# Designing a minibinder against a nuclear transport factor 2 family protein

A leucine on one strand of the target lies at the heart of this site, with side chains from two binder helices gathered around it. The target is a nuclear transport factor 2 family protein from Actinomycetota, and the binder has 75 residues. All structures and binding effects here are computed, not observed.

Target: MTVGVDPTPCRALLEGIRARDGDRIAACFGPGAVLRALTPHQLREEHGPEAIADRYRYWLEPLAGFEVVEADATPIADRVRVRYWFRGRDPEKGPQENEHTAYATVESGRISALNLSCAGFRPAGPPDGSAA

Starting binder: EEEEEEEEEEEFDEEELEEEIEEVMEEDSGPEGSEKAYRILQRNFLIMLKSGISDEDWEIIQRFYKRIKEHYGIR

Here is the predicted structure of the unmutated complex.
């Protein structure tokens, strides 16, 4: 019984997210992949690598100064738990931070399903970043 | 005296979810209520994710999300 859930495509996903590289993100997903996301404002279901990458572009590209503060991809049983905490400036709301927690199914070396919970954007740290 | 424990308490329970969300909807009609309801739904979704989410589980999340949205009139 091989339990070898390979986290590699999920770690590649995290690298694509860090770079906000939609093509890199799309490459992590299989052709029939599904993203299911619960967010405060919308319930989202995207089908296929390019739609999933477009969803990530929508989430990440508006954020000026975007950075991933913390991220990991951890095999758990037959899935990979993917977590990332990120920051950026929203054009309307200013500095924001958010966290995504997701569980991925991997088939044939690519992500076939990503089920994601969005904590929601909230004001990030001190207003001008000088709080330290 | 301790013969009751050792039960699995971190399981999703749809009836509990419904009760918690309905209580918030009855007590709080404003934006704070919608936020509370969302947090309840999110907590339950995370419980589902830990156990492995089925299509049925996703449909339950969709139903409650829709109820919250309709109740609070969120656009």
């Amino acid at each position: 019984m091989t339990v070898g859930v390979d986290p590699t495509p999920c770690r590649a996903l995290l690298e694509g997210i860090r770079a906000r590289d939609g093509d890199r993100i799309a490459a992590c997903f299989g052709p029939g992949a599904v993203l299911r996301a619960l967010t405060p404002h919308q319930l989202r279901e995207e089908h296929g690598p390019e739609a999933i990458a477009d969803r990530y572009r929508y989430w990440l590209e508006p954020l000026a100064g975007f950075e991933v503060v913390e991220a990991d991809a951890t095999p758990i049983a037959d899935r990979v738990r993917v977590r990332y905490w990120f920051r950026g400036r929203d054009p309307e709301k200013g500095p924001q931070e958010n966290e995504h927690t997701a569980y991925a199914t991997v088939e044939s070396g690519r992500i076939s399903a990503l089920n994601l919970s969005c904590a929601g954007f909230r004001p990030a740290g001190p207003p001008d970043g000088s709080a330290a | 005296e301790e013969e009751e424990e050792e039960e699995e308490e971190e399981e999703f329970d749809e009836e509990e979810l419904e009760e918690e969300i309905e209580e918030v909807m009855e007590e709080d009609s404003g934006p704070e209520g919608s936020e509370k309801a969302y947090r309840i739904l999110q907590r339950n979704f995370l419980i589902m994710l830990k156990s492995g989410i089925s299509d049925e589980d996703w449909e339950i999340i969709q139903r409650f999300y829709k109820r919250i949205k309709e109740h609070y009139g969120i656009r």

The binder meets the target through helix 2 (including positions 38 to 51), helix 3 (including 55 to 66) and the loop between them. Substitutions always refer to the binder. Each candidate is made from and compared with the working design, the best so far, which changes only where stated.

1. Loop residue I53 grazes target R79 and N115, while Y65 rests on target L38, Q42 and L43 and hydrogen-bonds to nearby backbone. Does I53A/Y65W raise, lower or preserve predicted binding? It lowers it. A53 loses touch, and W65 shifts to target P40, H41 and L43 without those bonds. Either change could be responsible.

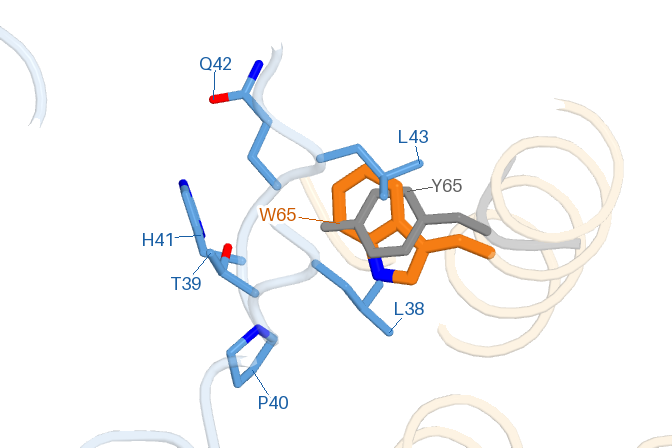
Y65W beside target L38 to L43, with the old side chain gray, the new one orange and target residues blue. Each close-up shows one of several predicted models, with close polar atoms joined by dashes; the discussion ignores those that don't recur across predictions.

2. On helix 3, D55 forms a salt bridge with target R36, and W58 lies against target R36 and L43 while hydrogen-bonding to E45. Is binding expected to get better or worse with D55K/W58Y? Much worse. Y58 keeps the packing but bonds to target R44's backbone instead. K55 loses the bridge, and its positive charge probably suits the arginine poorly.

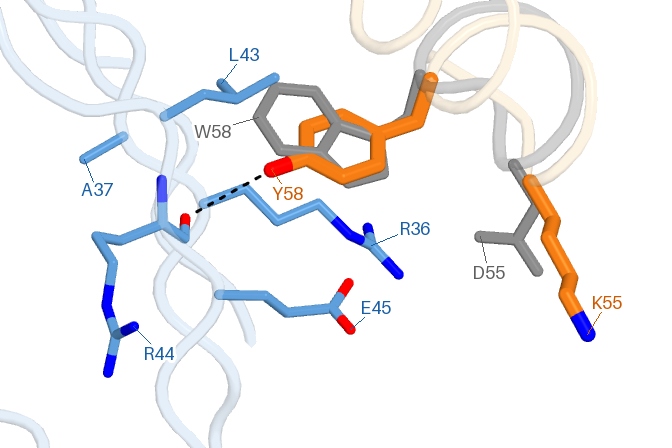
D55K/W58Y near target R36, L43, R44 and E45.

3. On helix 2, F45 touches target L38 and S117, and L49 touches target Y103 and N115. Is F45W/L49F neutral for predicted binding? No, it is detrimental. Both larger side chains reach more of the target, including L116, so added contact is no guarantee. The rings may crowd the helix against the strands.

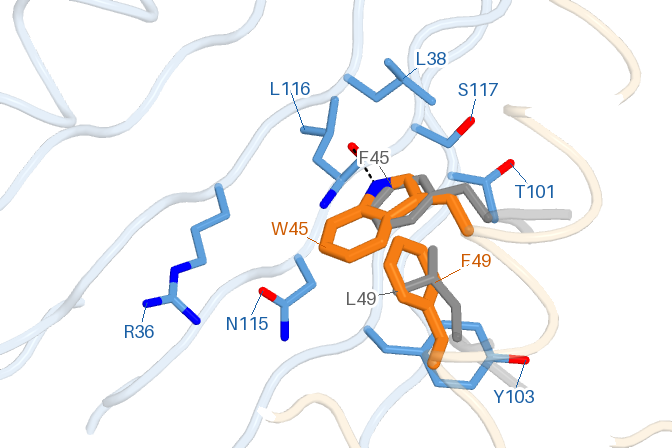
F45W/L49F facing target L38, Y103 and N115 to S117.

4. L49 sits against target Y103 and N115, and loop residue G52 brushes target R79. Is L49K/G52D a predicted improvement or regression? A large regression. D52 gains a salt bridge to R79, while K49 keeps only Y103. Partly burying a charge, or losing glycine's flexibility, may outweigh the bridge.

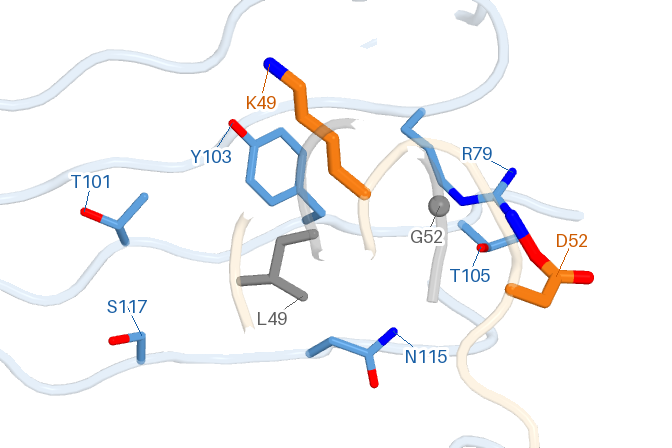
L49K/G52D near target R79, Y103 and N115.

5. Beside L49, which contacts target Y103 and N115, K50 only skims Y103. What does L49F/K50D do to modelled binding? It lowers it sharply. Both new residues bond to target R79 through their backbones, and F49 adds target L116. Phenylalanine at 49 again accompanies a loss, though never on its own.

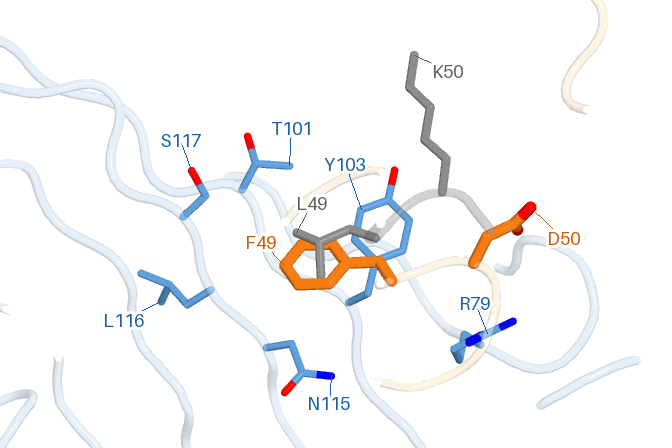
L49F/K50D near target R79, Y103, N115 and L116.

6. K50 makes only glancing contact with target Y103, as does I53 with target R79 and N115. Would K50A/I53L bind better or worse? Better, by prediction, and it becomes the working design. L53 settles on target R36 and N115, A50's backbone bonds to R79, and binder R39 reaches the backbone of target A119. Leucine's shape may fit better, and removing lysine may ease repulsion near R79.

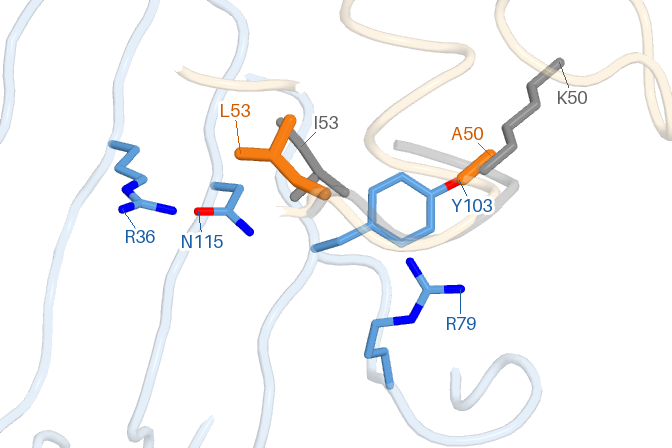
K50A/I53L among target R36, R79, Y103 and N115.

7. Binder Q42 hydrogen-bonds to the backbone of target C118, and Y65 covers target L38, Q42 and L43. Is Q42W/Y65Q a neutral change? No, it is predicted to be very detrimental. W42 leans on target L38 and loses the bond, while Q65 leaves L38 but finds other backbone partners. A bulky ring plausibly misfits the polar spot at binder position 42.

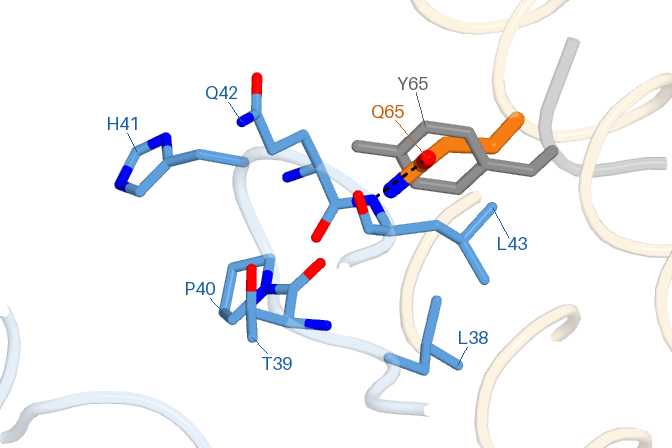
Y65Q beside target T39, Q42 and L43.

8. F45 lies across target L38, L116 and S117, and L53 across target R36 and N115. Does F45K/L53M mark an improvement or a regression in computed binding? A steep regression. K45 retains L38 and bonds to L116's backbone, while M53 loses R36. Lysine is probably a poor replacement for a ring in this sheltered position.

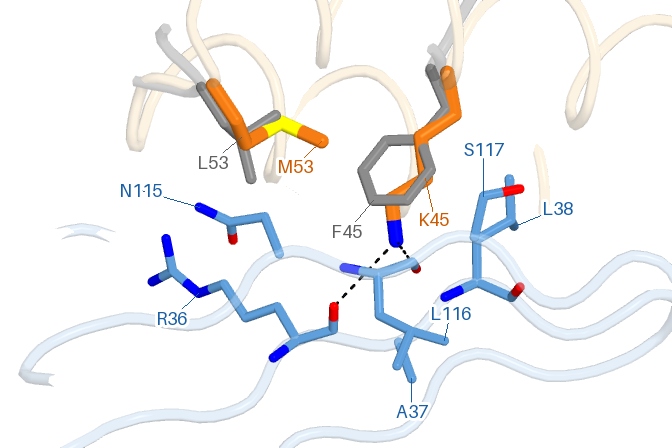
F45K/L53M near target R36, L38 and N115 to S117.

9. At the end of helix 2, S51 hardly reaches target R79, while L53 contacts target R36 and N115. Does S51P/L53I raise, lower or preserve predicted binding? It lowers it greatly. P51's backbone bonds to R79, but I53 lets go of R36. Proline may also distort the helix end.

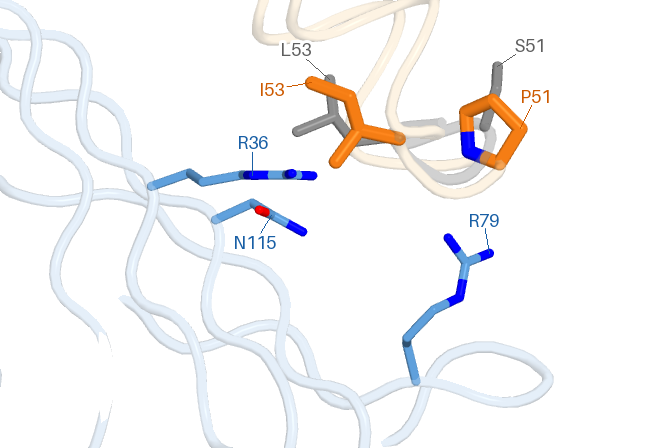
S51P/L53I near target R36, R79 and N115.

10. E1 has no lasting target contact, whereas L49 touches target Y103 and N115 and bonds through its backbone to R79. Is binding expected to get better or worse with E1D/L49A? Better, and this becomes the working design. A49 touches only Y103, but binder F45 gains target N115 and binder Q42 packs against target S117. D1 remains uninvolved, so the likelier explanation is that alanine lets the helix seat more snugly.

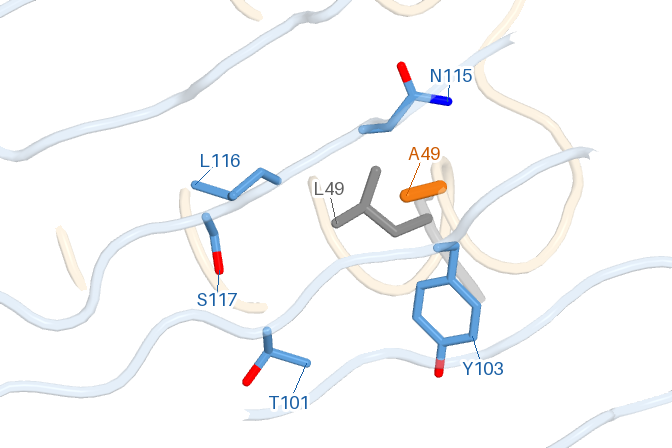
L49A facing target Y103, N115 and S117.

11. R39 hydrogen-bonds to the backbone of target A119, and A49 touches target Y103. Is R39G/A49V neutral for modelled binding? No, it is highly detrimental. G39 loses the bond, and V49 adds target N115 while binder Q42 stops packing on target S117. Glycine and branched valine both tend to weaken helices, which may contribute.

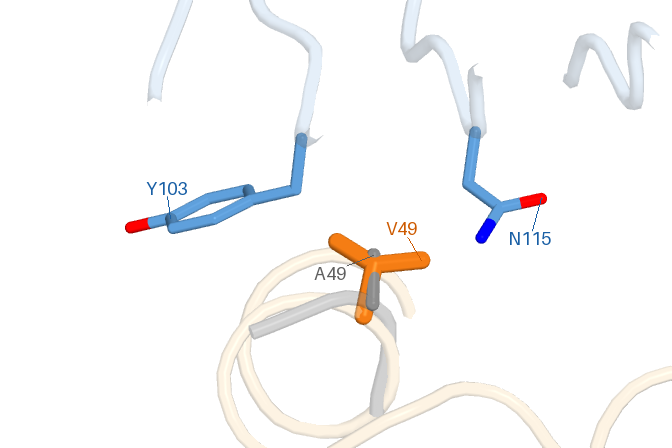
A49V beside target Y103 and N115.

12. Y38 bonds to the backbones of target L38 and C118 and rests along L38 to P40, while Q62 touches target L43. Is Y38F/Q62Y a predicted improvement or regression? A regression. Y62 keeps L43, but F38 slides toward target P40 and H41 without either bond. The missing hydroxyl is a likely cause.

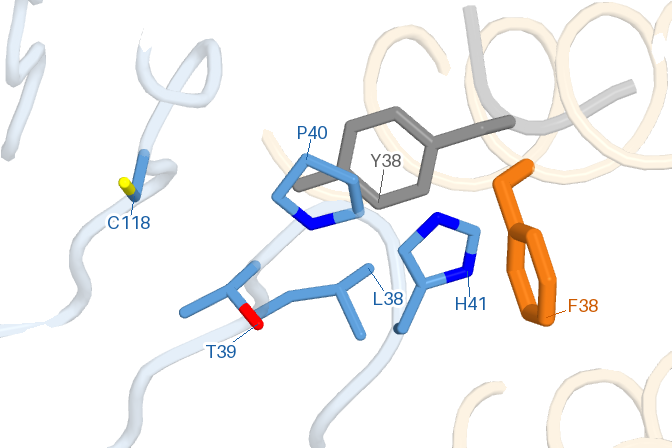
Y38F near target L38, P40, H41 and C118.

13. F64 has no steady target partner, while Y65 covers target L38, Q42 and L43 and bonds to the backbone from T39 to Q42. What does F64N/Y65H do to predicted binding? It roughly preserves it. N64 stays uninvolved, and H65 keeps the packing and some bonds, so a smaller ring seems sufficient.

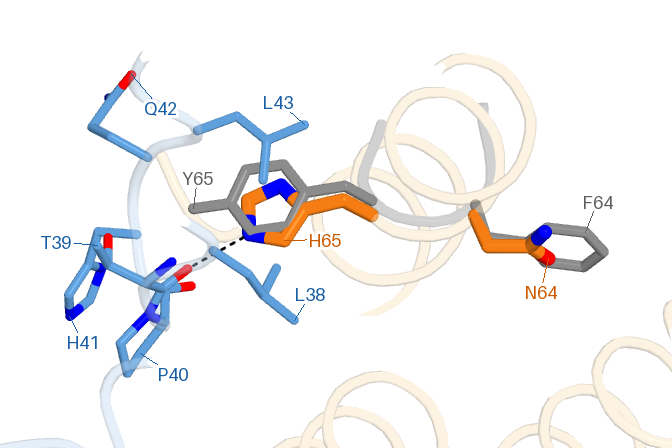
F64N/Y65H near target L38 to L43.

14. S51 bonds through its backbone to target R79, and F64 makes no stable contact. Would S51Q/F64Y bind better or worse? Most likely neither, by prediction. Q51 keeps the bond, which needs no particular side chain, and Y64 stays clear of the target.

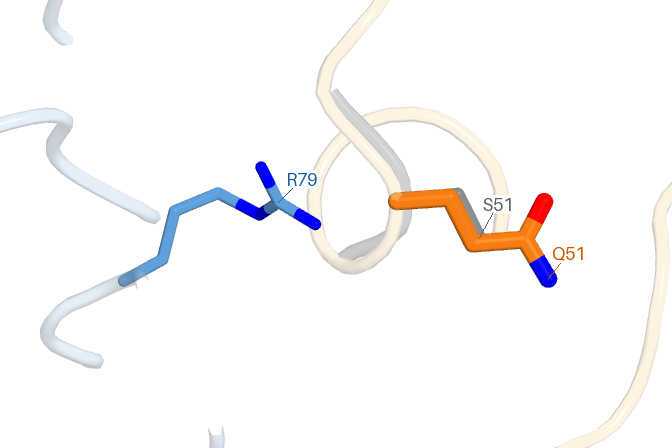
S51Q beside target R79.

15. Y65 packs and hydrogen-bonds along target L38 to L43, whereas K66 has no regular partner. Is Y65S/K66R neutral for computed binding? Yes, about neutral. S65 keeps only L43, and R66 gains nothing. The tyrosine's extensive contacts apparently contribute less than their appearance suggests.

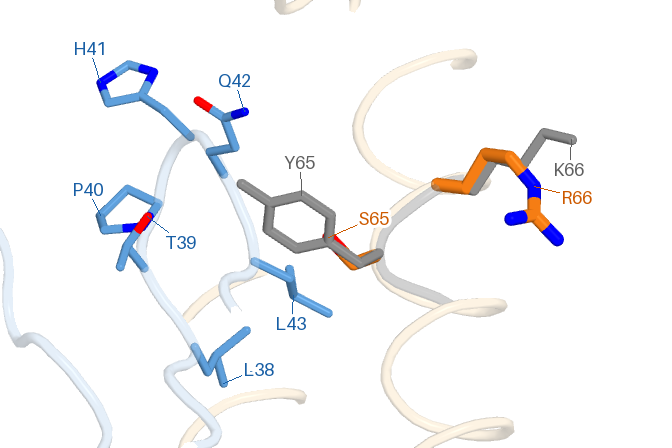
Y65S near target L38 to L43.

16. L53 rests on target R36 and N115, and Q62 on target L43. Is L53Y/Q62S expected to be an improvement or a regression? A large regression. Y53 keeps both partners, while S62 scarcely reaches L43. The contacts do not settle whether the bulkier ring or the shortened side chain is to blame.

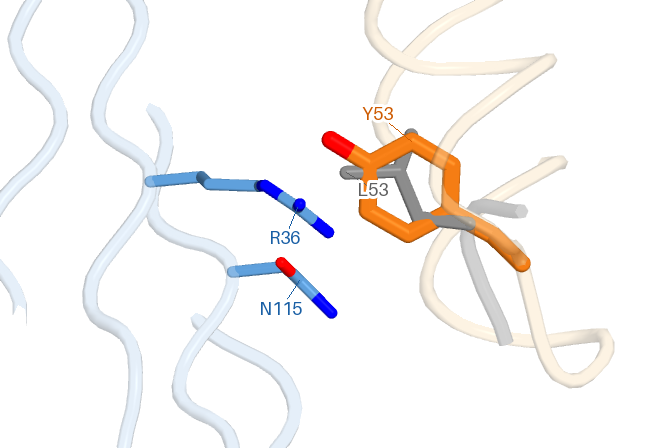
L53Y between target R36 and N115.

17. L41 and F45 both press on target L38, and F45 also spans target N115 to S117. Does L41Y/F45Q raise, lower or preserve predicted binding? It lowers it drastically. The binder can no longer be placed reliably, so new contacts cannot be described. Enlarging one residue and making the other polar probably disrupts the hydrophobic center.

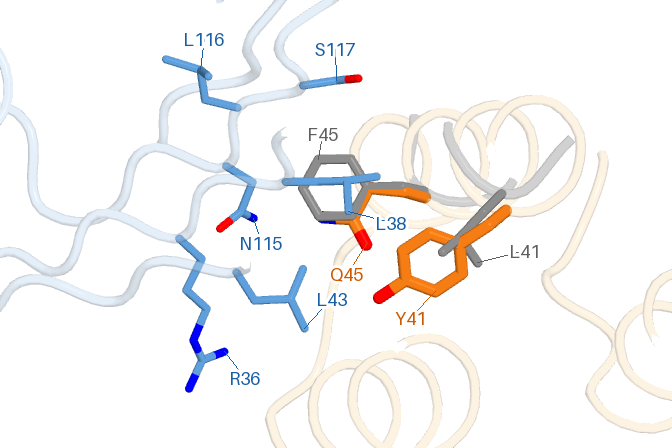
L41Y/F45Q near target L38 and N115 to S117.

18. A50 touches target Y103, and L53 touches target R36 and N115. Does modelled binding get better or worse with A50P/L53I? Far worse. P50 keeps Y103, while I53 trades packing on R36 for a backbone bond. Proline likely strains the helix, although isoleucine may share the blame.

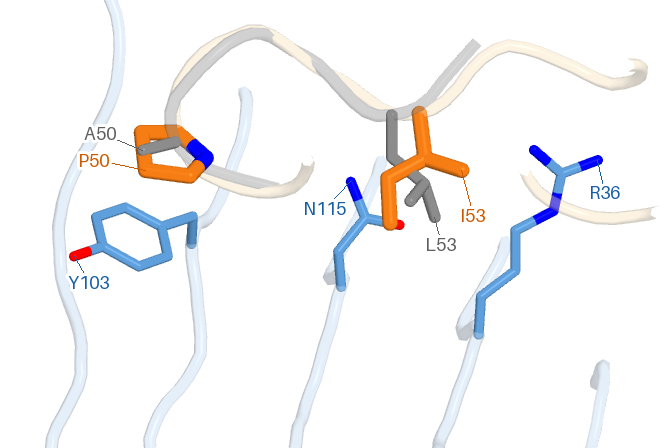
A50P/L53I near target R36, Y103 and N115.

19. A50 meets target Y103, and Y65 lies along target L38 to L43, bonding to the backbone. Is A50I/Y65L a neutral change in predicted binding? Yes, essentially. I50 keeps Y103 and adds a backbone bond to target R79, while L65 retains target Q42 and L43 without hydrogen bonds. Both positions seem to accept aliphatic side chains.

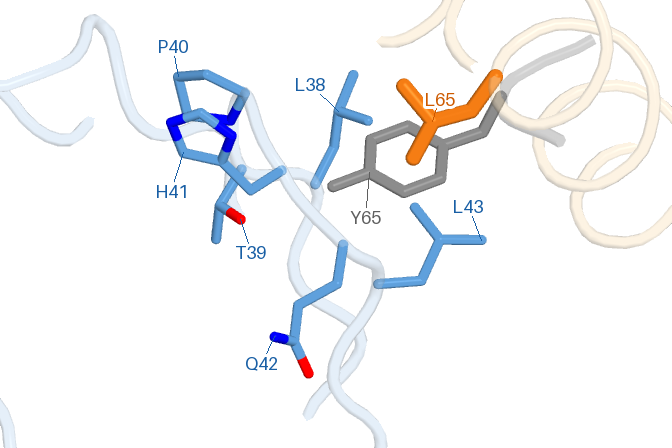
Y65L beside target L38, Q42 and L43.

The best design is candidate 10, carrying E1D/L49A/K50A/I53L. It is predicted to bind far better than the start, with a confidently modelled interface.

Final binder: DEEEEEEEEEEFDEEELEEEIEEVMEEDSGPEGSEKAYRILQRNFLIMAASGLSDEDWEIIQRFYKRIKEHYGIR

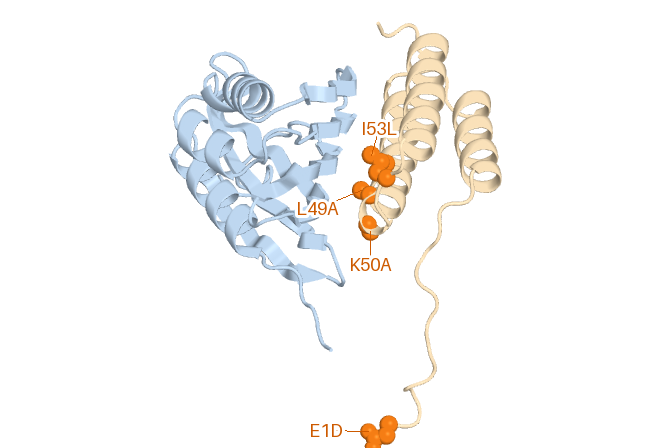
The final complex, with the target pale blue, the binder pale orange and side chains that differ from the start as orange spheres.

Because substitutions come in pairs, preferences at single positions remain inferences. The predictions favor a hydrophobic center, with binder L41 and F45 on target L38 and F45 extending over N115 to S117. Around it they favor hydrogen-bonding side chains: binder Y38 toward the backbones of target L38 and C118, R39 toward target A119, and Q42 toward target S117.

Facing target Y103, they favor a small alanine at binder position 49 and alanine or isoleucine at 50. Target R36 appears best served by binder L53, an acidic D55 and W58, which joins binder Q62 in covering target L43. Binder positions 64 and 65 are comparatively forgiving, and 51 accepts glutamine.

The predictions argue against bulky rings at binder positions 42 and 49, polar replacements for F45, lysine at 49 or 55, and proline at 50 or 51. On this target, a close fit appears to matter more than added contacts.